# Tuning a nanobody against an XRE family transcriptional regulator

Target, an XRE family transcriptional regulator: MADAKIKYPEVGQRIRELREMRGFEQLDIANQLGYKSQSTISKWESGVNLPTGKKLILLAEMLDTSTDYILHGKISDTSTKEPTPTIDFKEMAAESMSYDGMPLNDEDIDLIASILETRMKNRDKE

Starting nanobody, numbered sequentially along the chain: QVQLQESGGGLVQAGGSLRLSCAASGSISSLRIFGWYRQAPGKEREQVAGIASGGYTRYADSVKGRFTISRDNDTVYLQMNSLKPEDTAVYYCAAASSGDRGLSGPSAYWGQGTQVTVSS

Here is the predicted structure of the unmutated complex.
């Protein structure tokens, strides 16, 4: 209850290893993505939070990887067109947009666009 | 406390192949990331390839499709195919266990380098 839930440990590990392979500090990523401190990056790398929306795209670009690898561990061949992330958006919404802030459900993904995903992320329902 | 030893360099004709090996010894259980770098005379050292603990690999654009990095426990390989004279350089193996900057940080380990010379 008092401890933060680690929901995305594999995502966090991939982000950390990609950053370290590129030789970046967490603060380098924070500065590039427009954050004032490394706190957000640290929460991504620990698996407490998930990068979403535009920040996920920027992170993948900075780390020279795909959003699909970050989120799912899929290693894509660049000589073959990767499927669009449309399916990945549904999976992201299940993780980041509220199913009501409770463990569930709740599906209004169809009515929630990426802008609403940003709002849900900021709601911080406790 | 970690030693990296490269081998497999040498002289090869353009279009040929070489396979570099990097044997890690010492306190290696914490090593998570490996990379191959190269430095040609008068140029800055550049990362050629990297491999993460989960098997993810990345390559410099100049070698993509020709070089393959792989890892077998404590040995990291760089298979270099279709070699060109511009691949001539000293090749270095690097490894990191942990740190703020990983392979670019002060706690990264480096080998002594192995010369690769590609003649036209």

Every structure and binding outcome here is a computed prediction, with no measurement behind it.

## CDR3 and the edge of CDR2

The first design made G99→N in the binder's CDR3, where glycine had only grazed target R19 and E20. On a quick pass, the mutation seemed to hurt predicted binding. The variant could not be placed reliably on the target, so no contacts explained the loss. The starting nanobody remained the template, the best design so far.

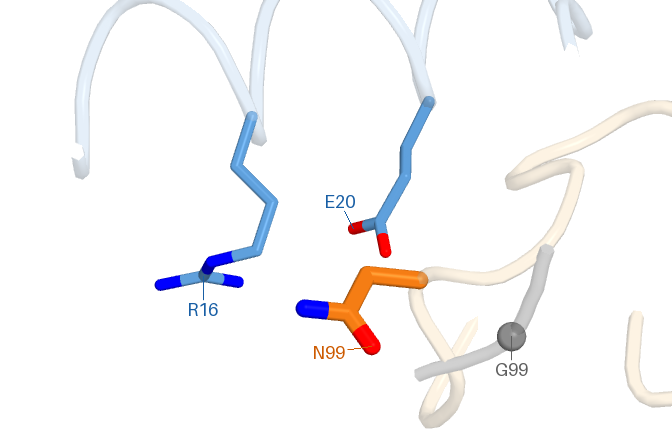
G99→N laid onto the earlier pose, with the old residue gray, the new one orange and target R16 and E20 blue. Here and below, any dashes link polar atoms that lie close in one sampled model; only those that persist from model to model count as bonds in the text.

Next came Y56→F/L103→F. In CDR2, Y56 had rested against target L18 and Y69 and hydrogen-bonded to T65; in CDR3, L103 had touched target M21 and shared a backbone hydrogen bond with E20. The variant's predicted affinity probably rose above the template's, and both mutations were kept. F56 packed against target L18, T65, Y69 and I75, while F103 kept M21 but lost the hydrogen bond. A plain ring may suit this largely nonpolar patch, though the pair could not show which mutation helped.

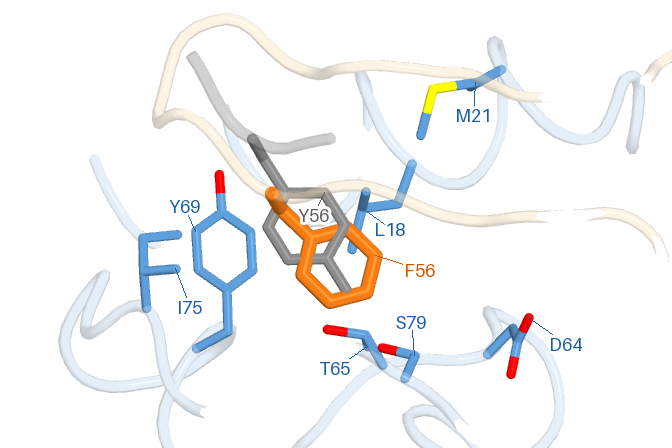
Y56→F among target L18, M21, T65, Y69 and I75.

G102→A added a methyl group to a CDR3 residue that had just brushed target E20. Its modelled effect was to weaken binding, and the template stood. No dependable pose emerged. Glycine allows backbone angles that other residues resist, and the loop may need that freedom.

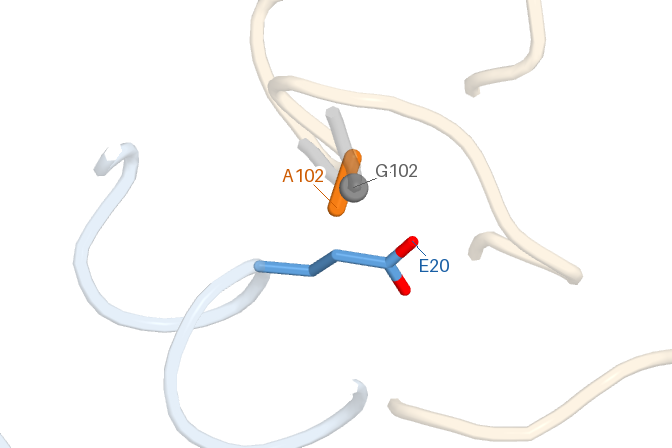
G102→A beside target E20.

R58→Y/R101→K replaced two binder arginines. R58 in CDR2 had lain against target M21 and R22, close to the latter's positive charge, and R101 in CDR3 had formed a salt bridge with target E25. With this pair, the design likely ranked above the template in predicted binding, and it took over that role. Y58 packed against target R22 and D64, while K101 kept the salt bridge and added a backbone hydrogen bond to target E20. Binder K64, in the framework, also paired with target D64, and binder F56 reached target M21. Relief of charge repulsion plausibly contributed, although the mutations were not separated here.

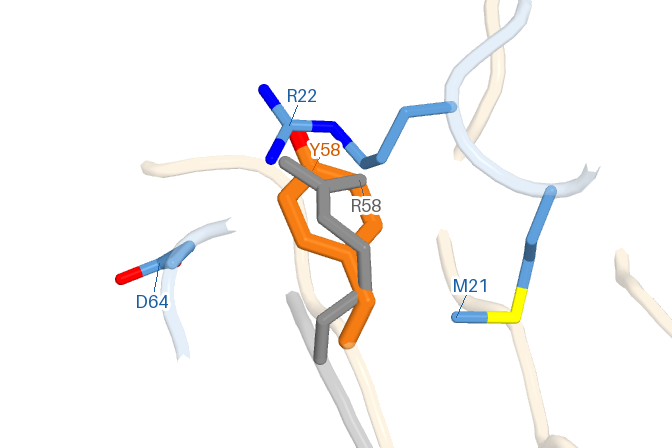
R58→Y with target M21, R22 and D64.

G99→K changed a binder glycine whose backbone by now hydrogen-bonded to target E20. My reading of the prediction was that it weakened binding, so glycine stayed. K99 only skimmed E20, and binder F56 lost target M21. Since asparagine had also fared worse, a side chain here may disturb the loop's shape.

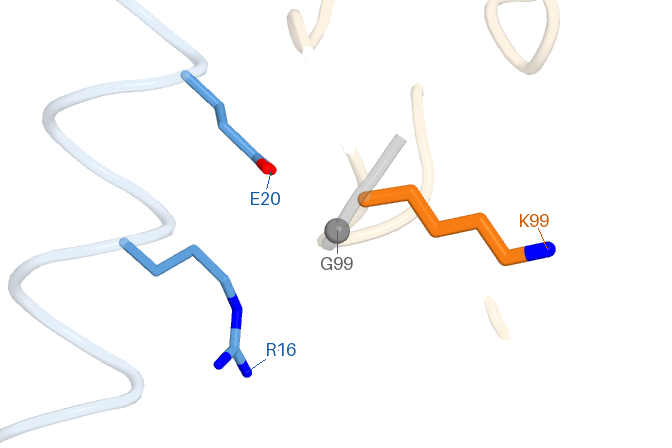
G99→K near target R16 and E20.

## CDR1 and CDR2 along the target helix

R32→L removed a CDR1 arginine that had hydrogen-bonded to target Q13 and lain against E17, forming a salt bridge with it. At first look, this seemed to hurt computed binding, and it was dropped. L32 still touched E17, but both polar links vanished, as did binder K101's backbone bond to target E20. Leucine cannot complement a carboxylate's charge, which probably explained the loss.

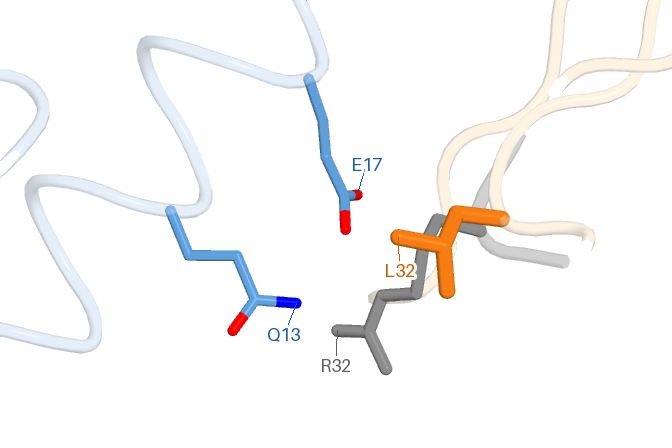
R32→L with target Q13 and E17.

A52→L enlarged a CDR2 alanine that had scarcely reached target E17, L18, M21 and Y69. The variant's modelled affinity probably climbed above the template's, and the leucine was carried forward. L52 packed against target E17, L18 and M21. Nearby, binder Y58 gained target M21 and binder S98 hydrogen-bonded to target E17, while binder I33 and S53 gave up some contacts. The larger hydrophobic side chain likely filled space that alanine had left against the helix.

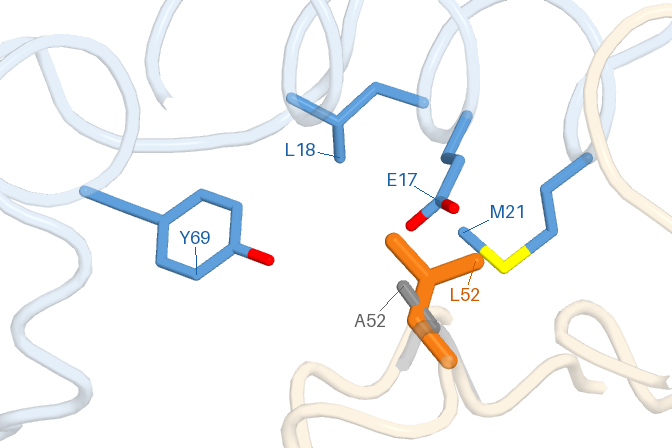
A52→L facing target E17, L18, M21 and Y69.

G55→K/Y58→R put two positive charges into CDR2. G55 had been at the fringe of target I75, and Y58 had leaned on target M21, R22 and D64. The predicted effect was to weaken binding greatly, and neither mutation was kept. There was no trustworthy pose to inspect. Arginine may have revived the repulsion with target R22, but the lysine could also have been responsible.

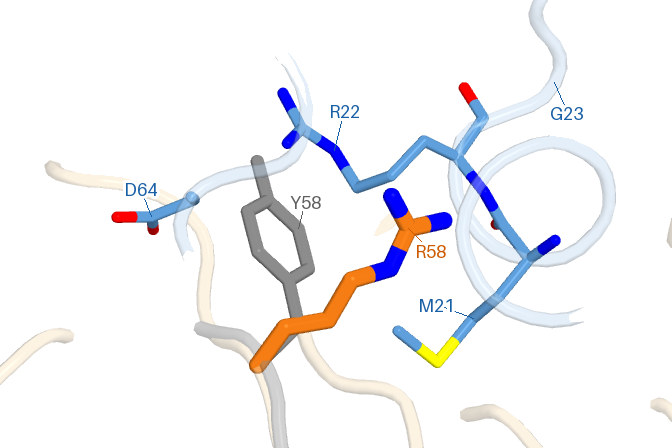
Y58→R laid onto the earlier pose, with target M21, R22, G23 and D64.

L52→I/G102→S altered the binder leucine seated on target E17, L18 and M21, along with the CDR3 glycine that grazed target E20. With these mutations, the design likely fell far below the template in predicted binding and was set aside. I52 touched the same residues and S102 pressed against E20, but hydrogen bonds from binder S98 to target E17 and from binder K101 to target E20 disappeared. Serine may have distorted CDR3, consistent with the earlier alanine result, or isoleucine's branch near the backbone may have fitted poorly.

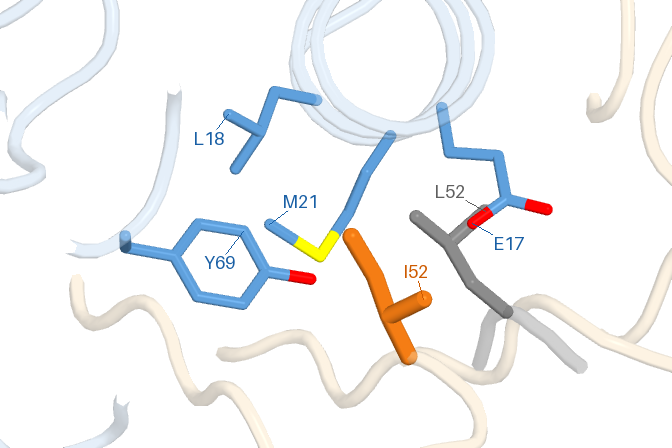
L52→I with target E17, L18, M21 and Y69.

## Around target Y69 and M21

G54→S gave a small polar side chain to a CDR2 position that had made only glancing contact with target I75. My guess from the model was that it strengthened binding, and this design became the template. S54 nestled against target Y69 and hydrogen-bonded to it, although binder S98 lost its hydrogen bond to target E17. Serine seemed small enough to fit while offering the tyrosine a polar partner.

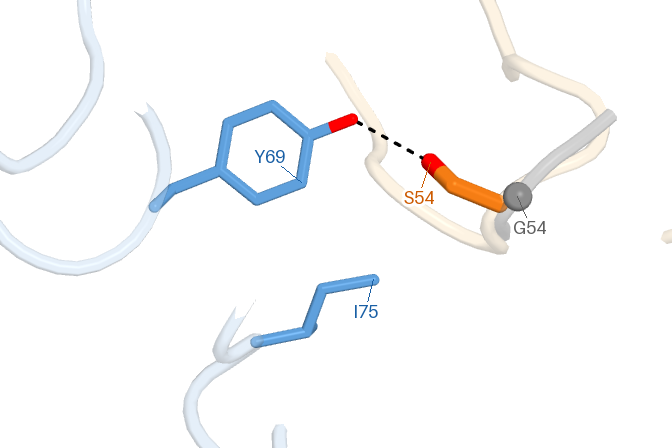
G54→S beside target Y69 and I75.

S54→D/G99→V changed that serine, bonded to target Y69, and the CDR3 glycine whose backbone bonded to target E20. A quick pass suggested that the pair hurt predicted binding badly, so the template held. The model found no reliable pose. Aspartate may be unwelcome near target E17, but both earlier replacements of binder G99 had lost ground, so valine was at least as suspect.

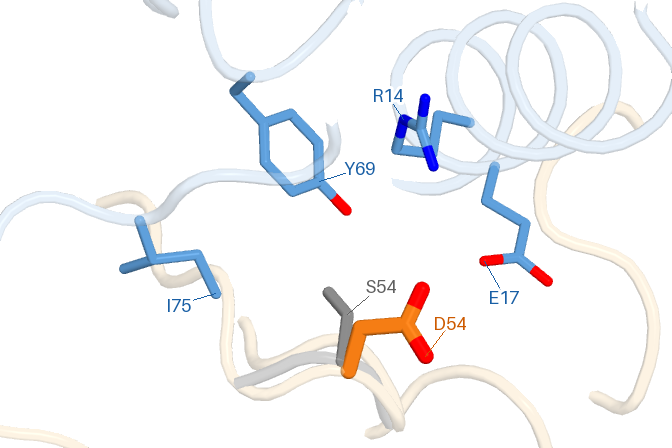
S54→D laid onto the earlier pose, with target R14, E17, Y69 and I75.

F103→H swapped a CDR3 ring that by now only brushed target E20 and M21. The variant's computed affinity probably stayed level with the template's, and phenylalanine remained. H103 lay marginally within reach of target Q26 and S42. Binder D100 and K101 lost their backbone bonds to target E20, while binder S98 and P106 picked up contacts with it. These exchanges may have cancelled out, with neither ring contributing much directly.

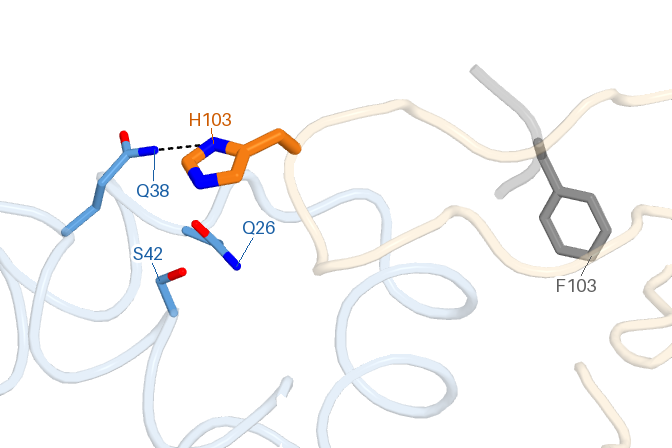
F103→H with the old binder laid onto the new pose, near target Q26, Q38 and S42.

F56→L/Y58→E replaced two CDR2 aromatics. F56 had covered target L18, M21, T65 and Y69, and Y58 had covered target M21, R22 and D64. What this did to modelled binding was weaken it sharply, and both rings stayed. No pose was firm enough to read. Leucine offers less packing surface and glutamate might repel target D64, but their separate costs were unknown.

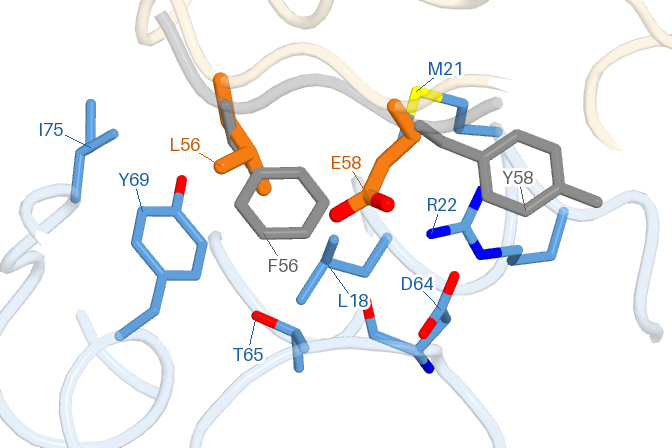
F56→L/Y58→E with target L18, M21, R22, D64, T65 and Y69.

## The loops over target L18, E20 and M21

I33→L reshaped a CDR1 side chain that had rested on target M21. With it, the design likely ranked alongside the template in predicted binding, and isoleucine was retained. L33 touched target E20 as well as M21, and binder S98 gained a hydrogen bond to E20. Either aliphatic residue apparently served, a reminder that added contacts need not improve a design.

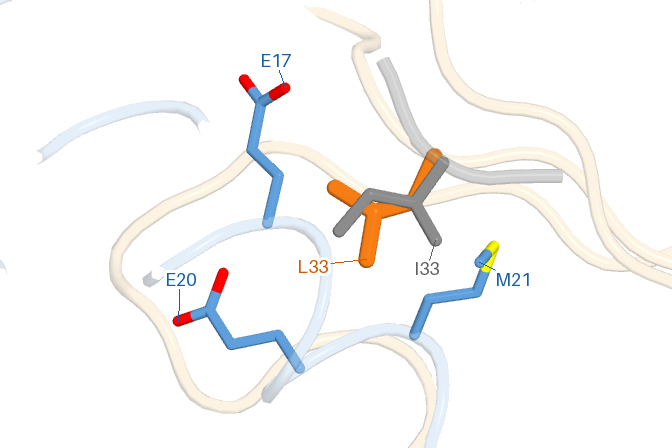
I33→L with target E17, E20 and M21.

L52→A/K101→R restored two of the binder's starting residues. L52 had packed against target E17, L18 and M21, and K101 had made a backbone hydrogen bond to target E20. I read the prediction as much weaker binding, and the template was unchanged. The variant had no credible pose. Alanine may have reopened the space against the helix, although this pair alone could not assign the loss.

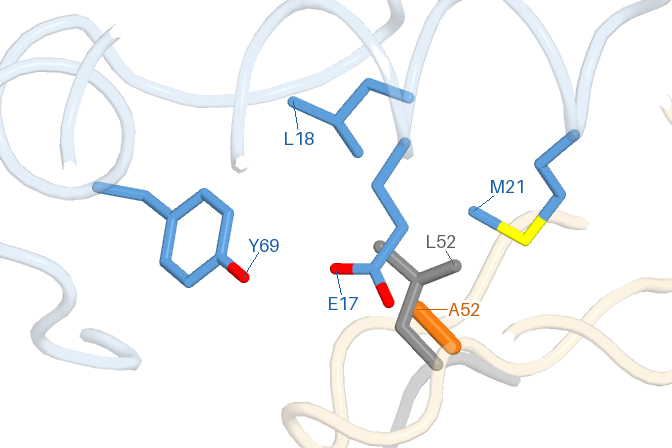
L52→A with target E17, L18, M21 and Y69.

K101→R was then made alone, at the CDR3 lysine whose backbone bonded to target E20. On a quick pass it seemed neutral for predicted binding, and lysine stayed. R101 kept the same bond, as one might expect of a backbone contact. This pointed to L52→A as the main cause of the preceding loss, and suggested that R58→Y had mattered more than R101→K in their shared gain.

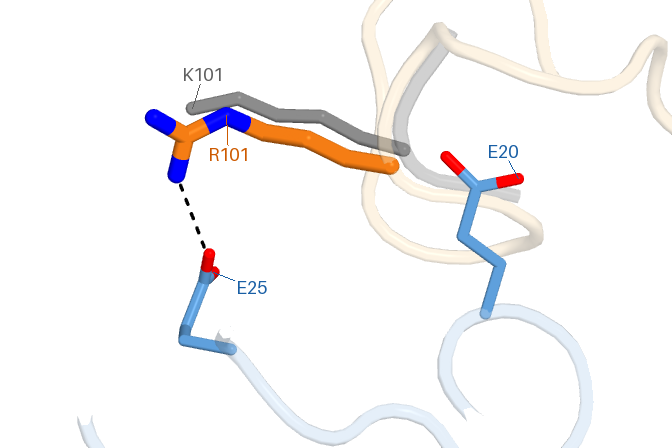
K101→R near target E20 and E25.

F56→Y returned a hydroxyl to the CDR2 ring lying on target L18, M21, T65 and Y69. The variant's predicted affinity probably sank below the template's, so phenylalanine was kept. Y56 hydrogen-bonded to target T65 and the backbone of D64, and packed against L18, T65, Y69 and I75, but no longer M21. The new bonds may not have repaid the lost methionine contact and the cost of stripping water from the hydroxyl. This supported a role for Y56→F in its earlier paired gain.

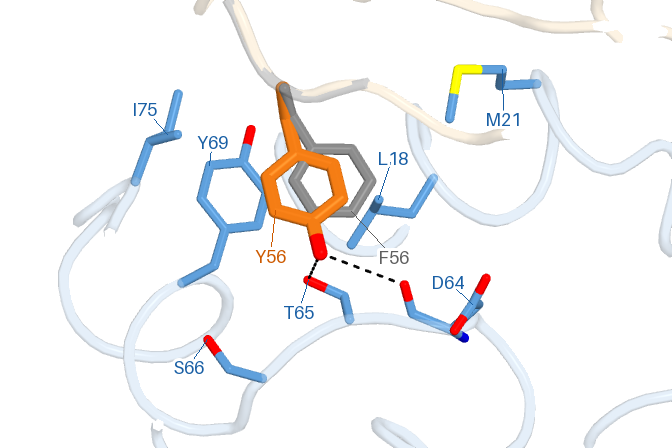
F56→Y among target L18, M21, D64, T65, Y69 and I75.

## The whole interface

The best design carried A52→L/G54→S/Y56→F/R58→Y/R101→K/L103→F and ranked far above the starting nanobody in predicted binding, with a confidently modelled interface.

Its sequence: QVQLQESGGGLVQAGGSLRLSCAASGSISSLRIFGWYRQAPGKEREQVAGILSSGFTYYADSVKGRFTISRDNDTVYLQMNSLKPEDTAVYYCAAASSGDKGFSGPSAYWGQGTQVTVSS

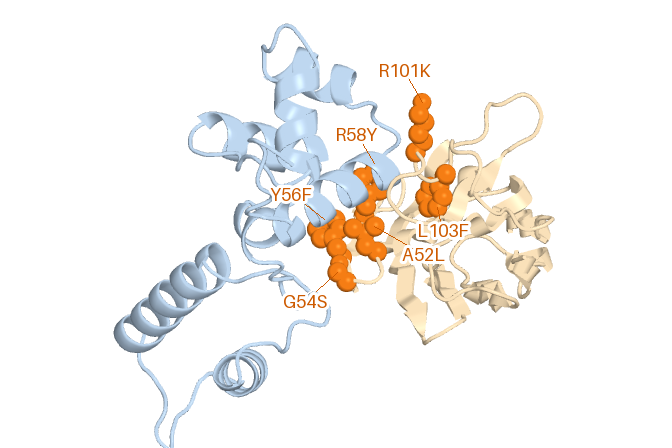
The final complex, with the target pale blue, the binder pale orange and side chains that differ from the start as orange spheres.

The predictions favor a binder whose CDR2 covers the nonpolar patch around target L18, M21 and Y69. That means leucine at binder position 52, phenylalanine at 56, and a small hydrogen-bonding serine at 54 facing target Y69. At binder position 58, they lean toward an uncharged aromatic beside target R22 and D64, though that evidence came only from paired mutations.

Around this patch, the favored design meets the target's acidic residues. Binder R32 forms a salt bridge with target E17, binder K64 forms one with target D64, and the backbone of binder residues 99 to 101 hydrogen-bonds to target E20. The binder tolerates isoleucine or leucine at 33, lysine or arginine at 101, and phenylalanine or histidine at 103.

The predictions argue against replacing the binder's glycines at 99 and 102, trading R32 for a nonpolar residue, shrinking L52 or adding a hydroxyl to F56. Less certainly, they also disfavor a charge of either sign at binder position 58.